# Side-chain changes in a helical minibinder against RNA polymerase II subunit RPB7

## The chemical problem

The target was RPB7, a subunit of DNA-directed RNA polymerase II, in a version from environmental samples. The site mixes two kinds of surface. Phe12, Phe58, His59, Ile75 and Tyr84 offer rings and greasy faces, while Glu47, Glu77, Glu85 and Asp86 add negative charge around them. Exposed backbone at the strands and loops also offers hydrogen bonds. A binder has to serve all three without burying a charge or a polar group that has no partner.

Target: MYIMDDLFQTQFISEKIKVAYNRLGKDMESYFKSYVESHIEGKCRNEGYIRIGSSKVFHYSSGLLQGSDVYFTVIFEVQCCTPYEDMTLTCIVKNINKIGIRCIIQEDENPMNVFISSEHNSQLEMDKYKEGDSVQVKVLGHRYELNDTFISIIAEII

The starting binder was an 84-residue helical protein that used two helices, called here the first and the second.

Starting binder: GDDDDDEEEEEELIEMLVRFIALFRNIIQLLRALVRAVRDEDDGGDERRRRRKRRRIRMLRFFIKMAREAQKATQEALREAKDQ

Structures and outcomes alike were computed; nothing was measured, and whether any of these designs binds is unknown. Each round altered two binder residues in the reference, the best design so far, and a variant replaced the reference only if it was predicted to be better.

## Round 1: Arg39 to Tyr and Arg79 to Met

The variant with Arg39 to Tyr and Arg79 to Met was predicted to lose affinity for the target, so the reference stayed. In the reference, Arg39 on the first helix formed a salt bridge with the target's Asp86. Arg79 on the second paired with Glu77 and lay against Phe12. The variant's pose was too uncertain to show what the new side chains did. Neither replacement carries a charge, so the loss of two ion pairs probably contributed.

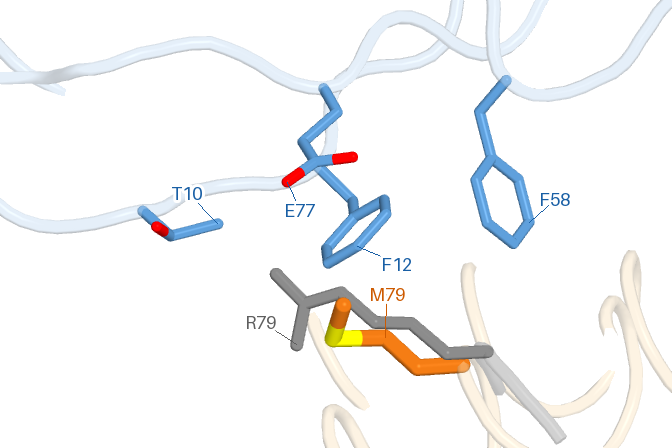
Close-up of Arg79 to Met, with the old side chain in gray, the new one in orange and the target's Thr10, Phe12, Phe58 and Glu77 in blue. Each close-up shows one of several predicted models, with close polar atoms joined by dashes; the discussion ignores those that don't recur across predictions.

## Round 2: Arg32 to Leu and Gln75 to Glu

According to the structural model, Arg32 to Leu with Gln75 to Glu sharply decreased binding to the target, and the pair was dropped. Arg32, on the first helix, had rested on the target's Tyr84. Gln75, on the second, had hydrogen-bonded to the backbone of Thr10 and touched Phe12. The variant could not be placed reliably. Glu75 may have been the greater burden, since it brings a negative charge to a spot beside an aromatic ring, but the two changes were not separated.

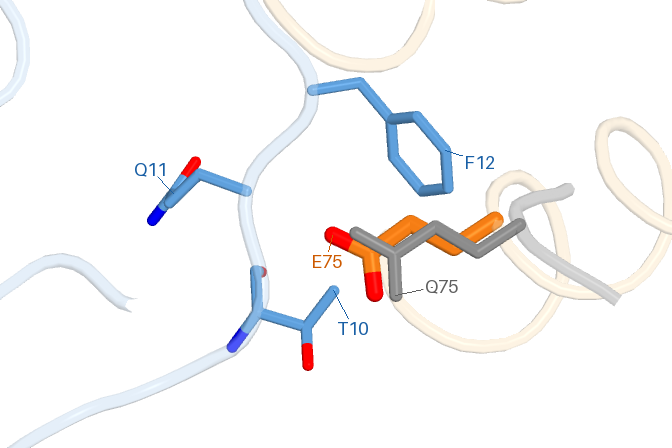
Close-up of Gln75 to Glu, with the target's Thr10, Gln11 and Phe12.

## Round 3: Gln71 to Asn and Lys82 to Thr

The binder bearing Gln71 to Asn and Lys82 to Thr underperformed the reference in the prediction and was not kept. Gln71 had only grazed the target's Gln11, and Asn71 made no lasting contact. Thr82, near the end of the second helix, still touched Phe58 and now His59. Elsewhere, Glu11 and Gln84 gained hydrogen bonds, but three contacts disappeared: Arg25 with Glu47, Arg68 with Gln9, and Gln75 with the backbone of Thr10. Those losses probably outweighed the gains.

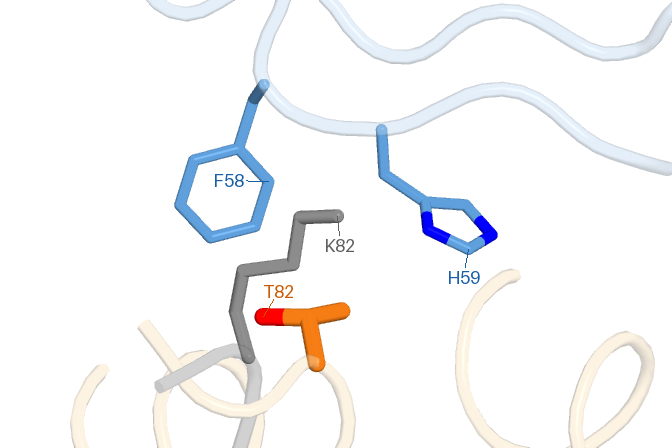
Close-up of Lys82 to Thr, with the target's Phe58 and His59.

## Round 4: Glu11 to Pro and Arg61 to Lys

Predicted binding, given Glu11 to Pro and Arg61 to Lys, dropped, and the reference stood. Both residues had been marginal: Glu11, early in the first helix, skimmed the target's loop from His59 to Ser62, and Arg61 came near Asp86. Neither replacement held a steady contact. Proline tends to disturb a helix, which may have hurt more than the faint contacts lost.

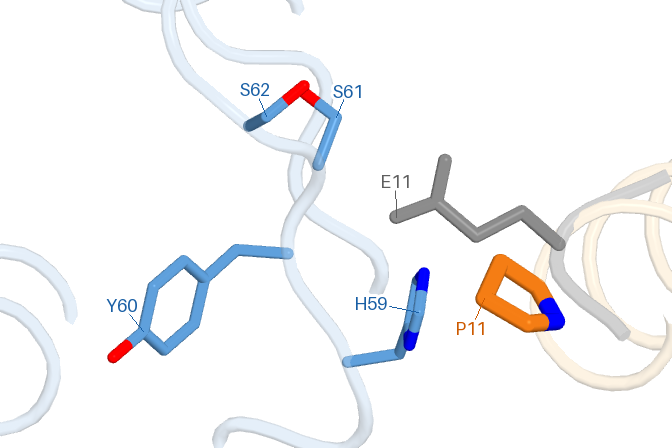
Close-up of Glu11 to Pro, with the target's His59, Tyr60, Ser61 and Ser62.

## Round 5: Arg25 to Met and Lys82 to Asn

The binder with Arg25 to Met and Lys82 to Asn was expected to bind about as avidly as the reference, which was retained. Arg25, midway along the first helix, had paired with the target's Glu47 and hydrogen-bonded to Gln11; Met25 made only glancing contact there. Asn82, however, gained a hydrogen bond to the backbone of Phe58, and the binder's Asn26 and Gln29 each found one at Asn46. These polar contacts may have offset the lost charge pair.

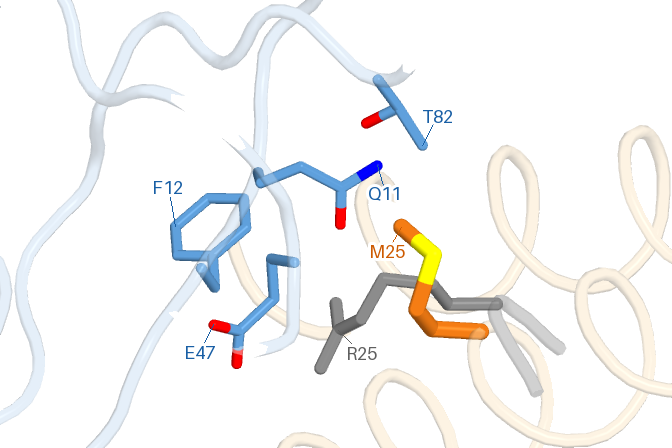
Close-up of Arg25 to Met, with the target's Gln11, Phe12, Glu47 and Thr82.

## Round 6: Arg39 to Gln and Arg79 to Glu

The variant with Arg39 to Gln and Arg79 to Glu was predicted to lose a great deal of affinity, and it was set aside. The reference's salt bridges to the target's Asp86 and Glu77 were again the contacts at stake, and again the new pose was unreliable. Glu79 would put a negative charge where Arg79 had met Glu77, so repulsion is a likely part of the loss.

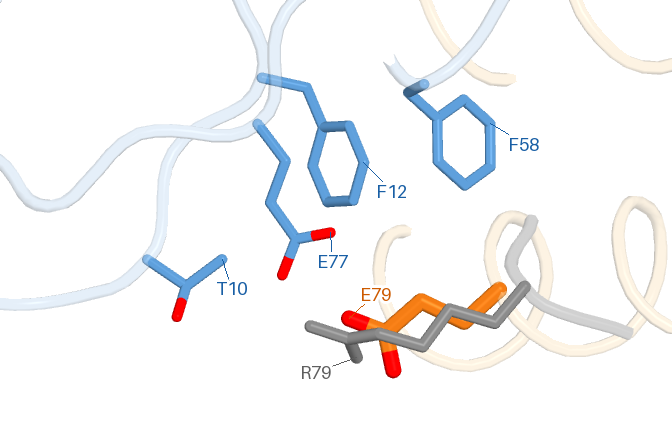
Close-up of Arg79 to Glu, with the target's Thr10, Phe12, Phe58 and Glu77.

## Round 7: Arg25 to His and Arg36 to Ala

According to the structural model, Arg25 to His with Arg36 to Ala increased binding to the target, and this variant became the new reference. His25 kept the hydrogen bond to the target's Gln11 and the contact with Glu47, gave up the salt bridge, and reached Thr82. Ala36, further along the first helix, still touched Glu85. Glu11 and Gln29 gained hydrogen bonds to Ser62 and to the backbone of Pro83. The contacts do not show which change mattered more; these added hydrogen bonds may have helped.

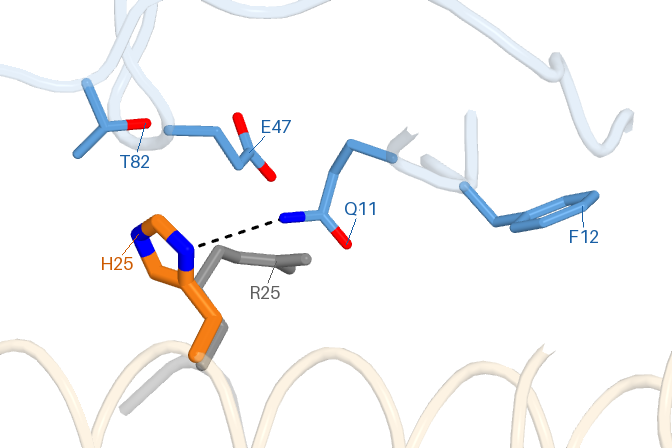
Close-up of Arg25 to His, with the target's Gln11, Phe12, Glu47 and Thr82.

## Round 8: Glu11 to Ser and Arg79 to Ala

The binder bearing Glu11 to Ser and Arg79 to Ala fell far short of the reference in the prediction, and was rejected. In the new reference, Glu11 touched the target's Ser61 and hydrogen-bonded to Ser62; Ser11 bonded to His59 instead. Ala79 lost the salt bridge with Glu77 and touched nothing steadily. Arg68 also let go of Gln9. The missing charge at position 79 was a plausible cause, though the pair left this unproven.

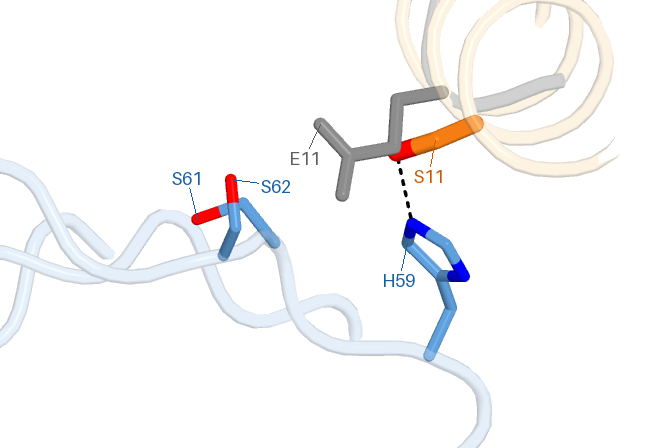
Close-up of Glu11 to Ser, with the target's His59, Ser61 and Ser62.

## Round 9: Val18 to Ser and Leu78 to His

Predicted binding, given Val18 to Ser and Leu78 to His, dropped steeply, and the reference was unchanged. Val18 on the first helix had packed against the target's Ile75, and Leu78 on the second against Phe12 and Phe58. No trustworthy pose emerged for the variant. Both replacements are more polar, which probably suits these greasy surfaces poorly.

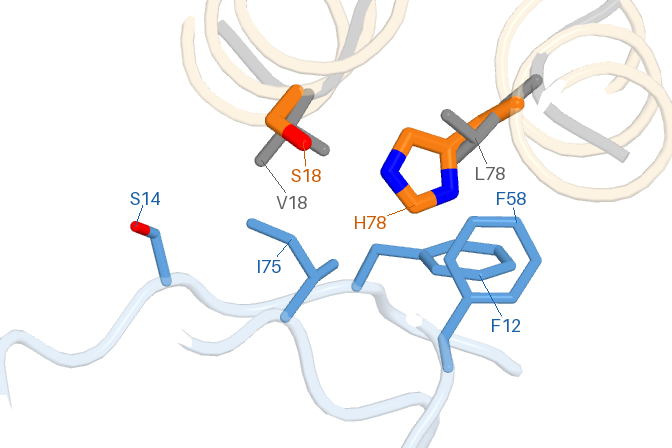
Close-up of Val18 to Ser and Leu78 to His, laid onto the earlier design's pose, with the target's Phe12, Ser14, Phe58 and Ile75.

## Round 10: Val18 to Asp and Arg68 to His

The binder with Val18 to Asp and Arg68 to His was expected to bind far less avidly than the reference, and went no further. Val18 had its contact with the target's Ile75, and Arg68, on the second helix, a hydrogen bond to Gln9. The new arrangement could not be modelled with confidence. A negative charge set against Ile75 is the likelier problem, although the histidine's share is unknown.

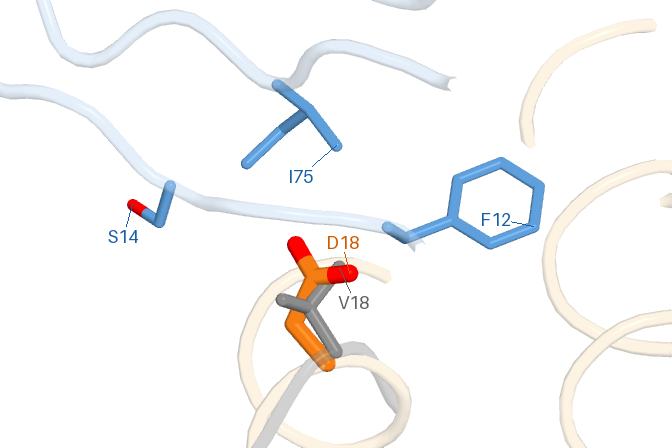
Close-up of Val18 to Asp, laid onto the earlier design's pose, with the target's Phe12, Ser14 and Ile75.

## Round 11: Ile21 to Leu and Leu78 to Ile

The variant with Ile21 to Leu and Leu78 to Ile was predicted to lose affinity, so neither change was adopted. Leu21 still met the target's Phe12, and Ile78 still met Phe12 and Phe58. His25 and Asn26 even gained hydrogen bonds at Asn46, while Glu11 lost its bond to Ser62 and Arg68 its bond to Gln9. With greasiness preserved, the altered side-chain shapes may have fitted less well, but the contacts do not settle it.

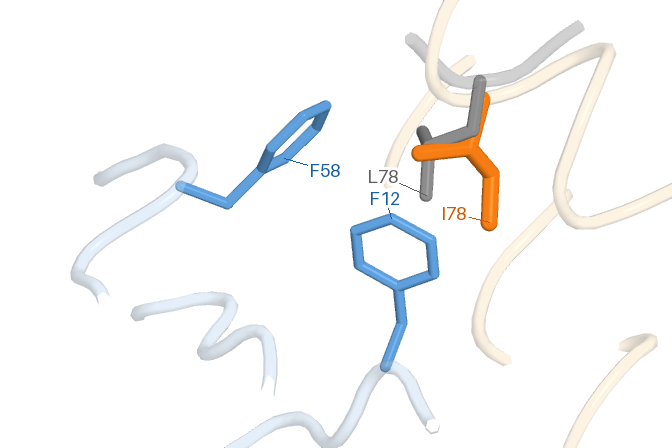
Close-up of Leu78 to Ile, with the target's Phe12 and Phe58.

## Round 12: Ile14 to Val and Val18 to Asn

According to the structural model, Ile14 to Val with Val18 to Asn greatly decreased binding to the target, and the reference remained. Ile14 had covered the target's His59, one helical turn before Val18 and its contact with Ile75. The variant's placement was not dependable. Asn18 puts a polar group against Ile75, the more probable fault, since Val14 merely shortens a greasy side chain.

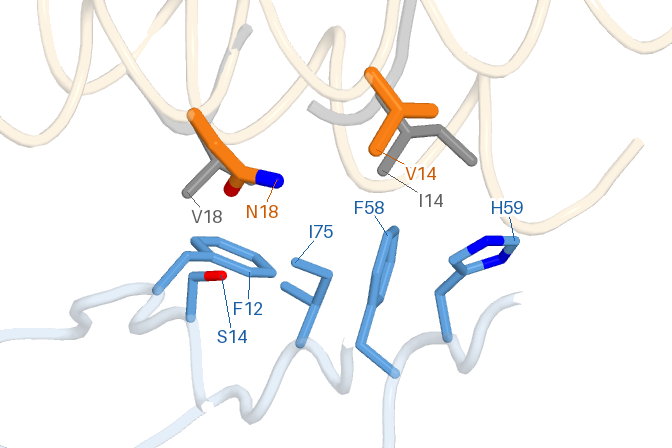
Close-up of Ile14 to Val and Val18 to Asn, laid onto the earlier design's pose, with the target's Phe12, Ser14, Phe58, His59 and Ile75.

## Round 13: Glu11 to Ser and Arg39 to Tyr

The binder bearing Glu11 to Ser and Arg39 to Tyr performed about like the reference in the prediction, and did not replace it. Ser11 again exchanged the contacts at the target's Ser61 and Ser62 for a hydrogen bond to His59. Tyr39 lost the salt bridge with Asp86 but still lay against that residue, and it removed a positive charge close to the target's Lys138. That relief may have balanced the lost pairing. Because Ser11 was tolerated here, the heavy loss in round 8 points more firmly to Ala79.

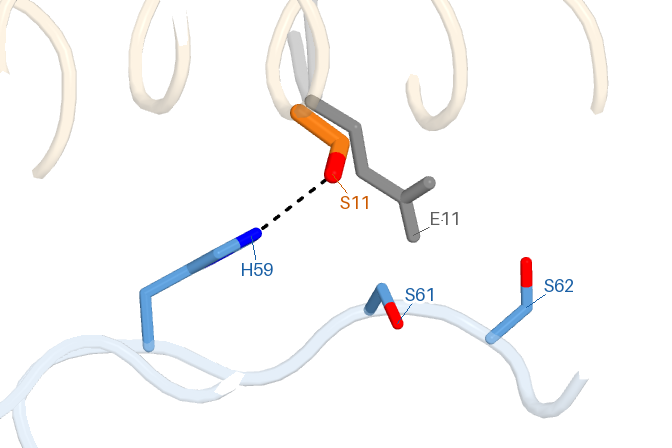
Close-up of Glu11 to Ser, with the target's His59, Ser61 and Ser62.

## Round 14: Val18 to Tyr and Ala36 to Asn

Predicted binding, given Val18 to Tyr and Ala36 to Asn, dropped heavily, and the pair was discarded. Val18 had sat on the target's Ile75 and Ala36 on Glu85. The model gave no firm position for either new residue. Tyr18 is much bulkier than valine and may not have fitted, though Asn36 could have added to the loss.

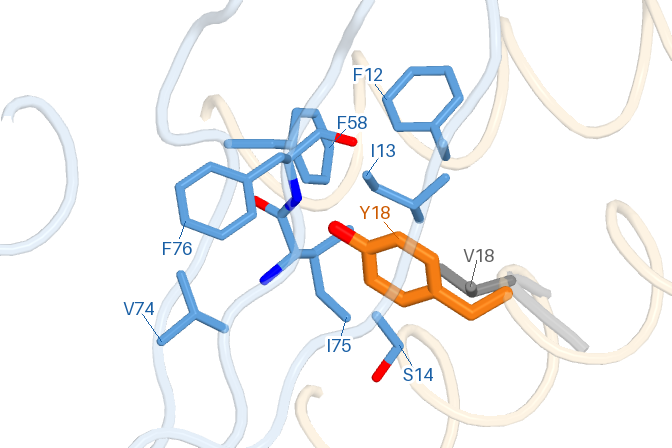
Close-up of Val18 to Tyr, laid onto the earlier design's pose, with the target's Phe12, Ile13, Ser14, Phe58, Val74, Ile75 and Phe76.

## Round 15: Gln75 to Tyr and Leu78 to Ser

The binder with Gln75 to Tyr and Leu78 to Ser was expected to bind much less avidly than the reference, which kept its place. Gln75 had joined the backbone of the target's Thr10 and touched Phe12; Leu78 had covered Phe12 and Phe58. The resulting pose was too doubtful to read. Ser78 is small and polar, so it probably left the two rings poorly covered, while the effect of Tyr75 could not be isolated.

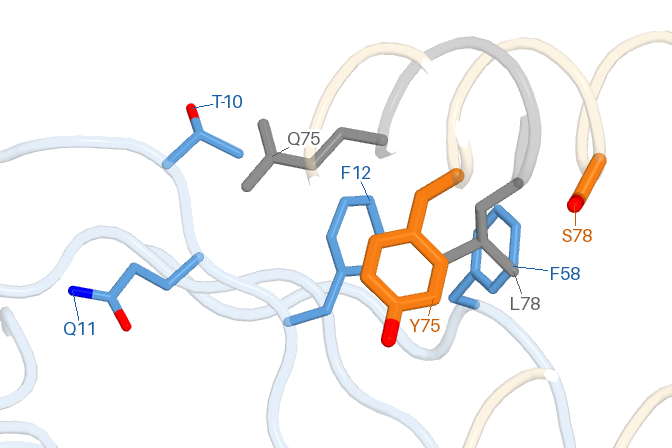
Close-up of Gln75 to Tyr and Leu78 to Ser, with the target's Thr10, Gln11, Phe12 and Phe58.

## Round 16: Glu11 to Asp and Leu78 to Asn

The variant with Glu11 to Asp and Leu78 to Asn was predicted to lose affinity on a large scale, and it was abandoned. Glu11 had held the target's Ser61 and Ser62, and Leu78 the two phenylalanines. How the variant would sit remained unclear. Asp11 keeps the charge on a shorter side chain, so polar Asn78 against the aromatic rings seems the likelier cause.

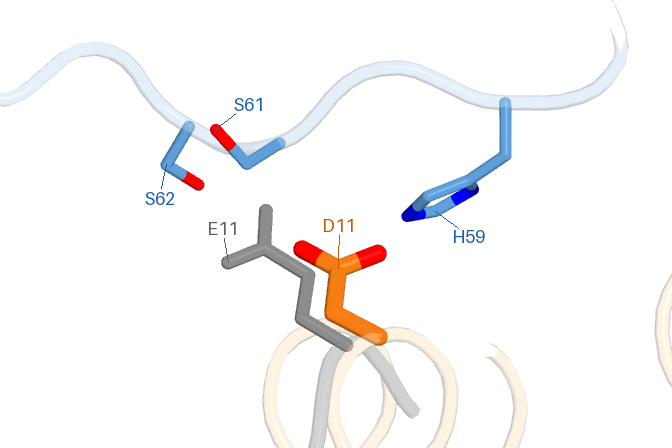
Close-up of Glu11 to Asp, with the target's His59, Ser61 and Ser62.

## Round 17: Ile14 to Met and Lys82 to His

According to the structural model, Ile14 to Met with Lys82 to His increased binding to the target, and the variant became the reference. Met14 still covered the target's His59. His82 stayed against Phe58 and added a hydrogen bond to its backbone. Val18 also reached Ser14, and Asn26 bonded to Asn46. Three contacts were lost: Glu11 with the Ser62 side chain, Arg61 with Asp86, and Arg68 with Gln9. The ring of His82 may suit Phe58 well, but Met14 could share the credit.

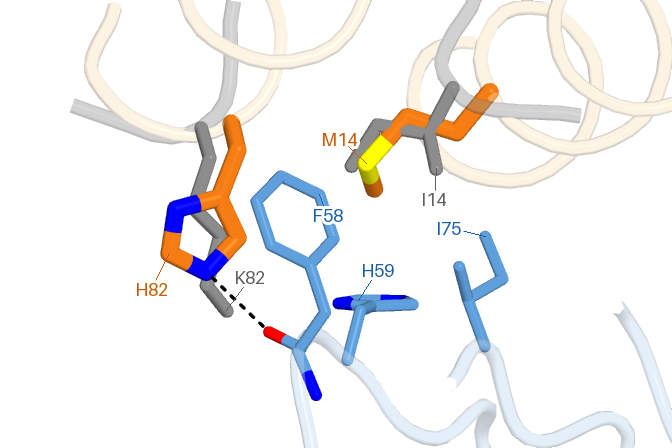
Close-up of Ile14 to Met and Lys82 to His, with the target's Phe58, His59 and Ile75.

## Round 18: Arg32 to His and Glu80 to Ala

The binder bearing Arg32 to His and Glu80 to Ala performed about like the reference in the prediction, so the reference was left as it was. His32 stayed on the target's Tyr84, as Arg32 had. Position 80, on the second helix, made no steady contact before or after. Histidine's ring can plausibly stack on tyrosine much as arginine does, which would explain the small effect.

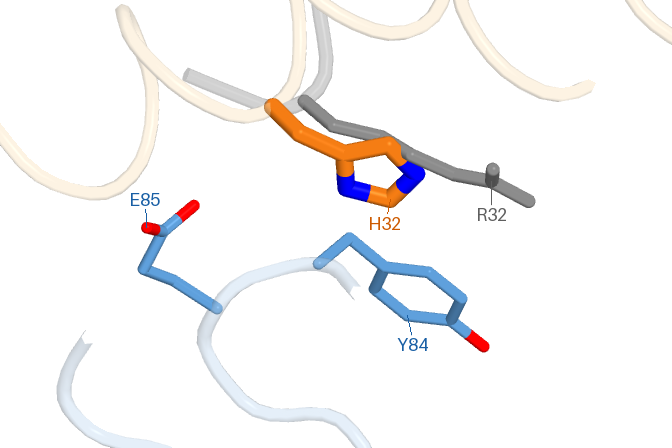
Close-up of Arg32 to His, with the target's Tyr84 and Glu85.

## The final design

The best design was the reference set in round 17. It differed from the starting binder by Ile14 to Met, Arg25 to His, Arg36 to Ala and Lys82 to His, and was predicted to bind far better.

Final binder: GDDDDDEEEEEELMEMLVRFIALFHNIIQLLRALVAAVRDEDDGGDERRRRRKRRRIRMLRFFIKMAREAQKATQEALREAHDQ

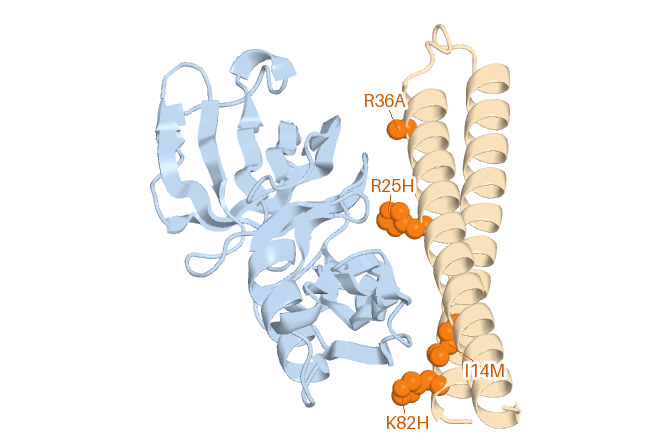
The whole final complex, with the target in pale blue, the binder in pale orange and the side chains that differ from the start as orange spheres.

## What this target wants from a binder

The predictions favor a greasy core flanked by selected polar contacts. Position 18 calls for a compact, greasy residue against the target's Ile75: Ser, Asp, Asn and Tyr all came with large losses, though each had a partner change. Position 78 wants leucine over Phe12 and Phe58. Polar replacements accompanied large losses and isoleucine a smaller one, shared with Leu21. Methionine suits position 14, over His59.

Arg79 is best kept opposite Glu77, as Met, Glu and Ala all coincided with losses; the Ala result is the clearest. Gln75, which serves the Thr10 backbone and Phe12, also looks worth keeping, on less certain evidence.

Elsewhere, charge matters less than fit. Histidine was favored at 25 and 82, where it can combine ring contacts with hydrogen bonds, and small alanine was accepted at 36. Position 32 tolerated histidine on Tyr84, and position 39 tolerated tyrosine beside Asp86 in one of its two pairings. Position 11 accepted serine, while proline there is best avoided.

The main things to avoid are polar or charged groups against Ile75 and the phenylalanines, and negative charge facing Glu77.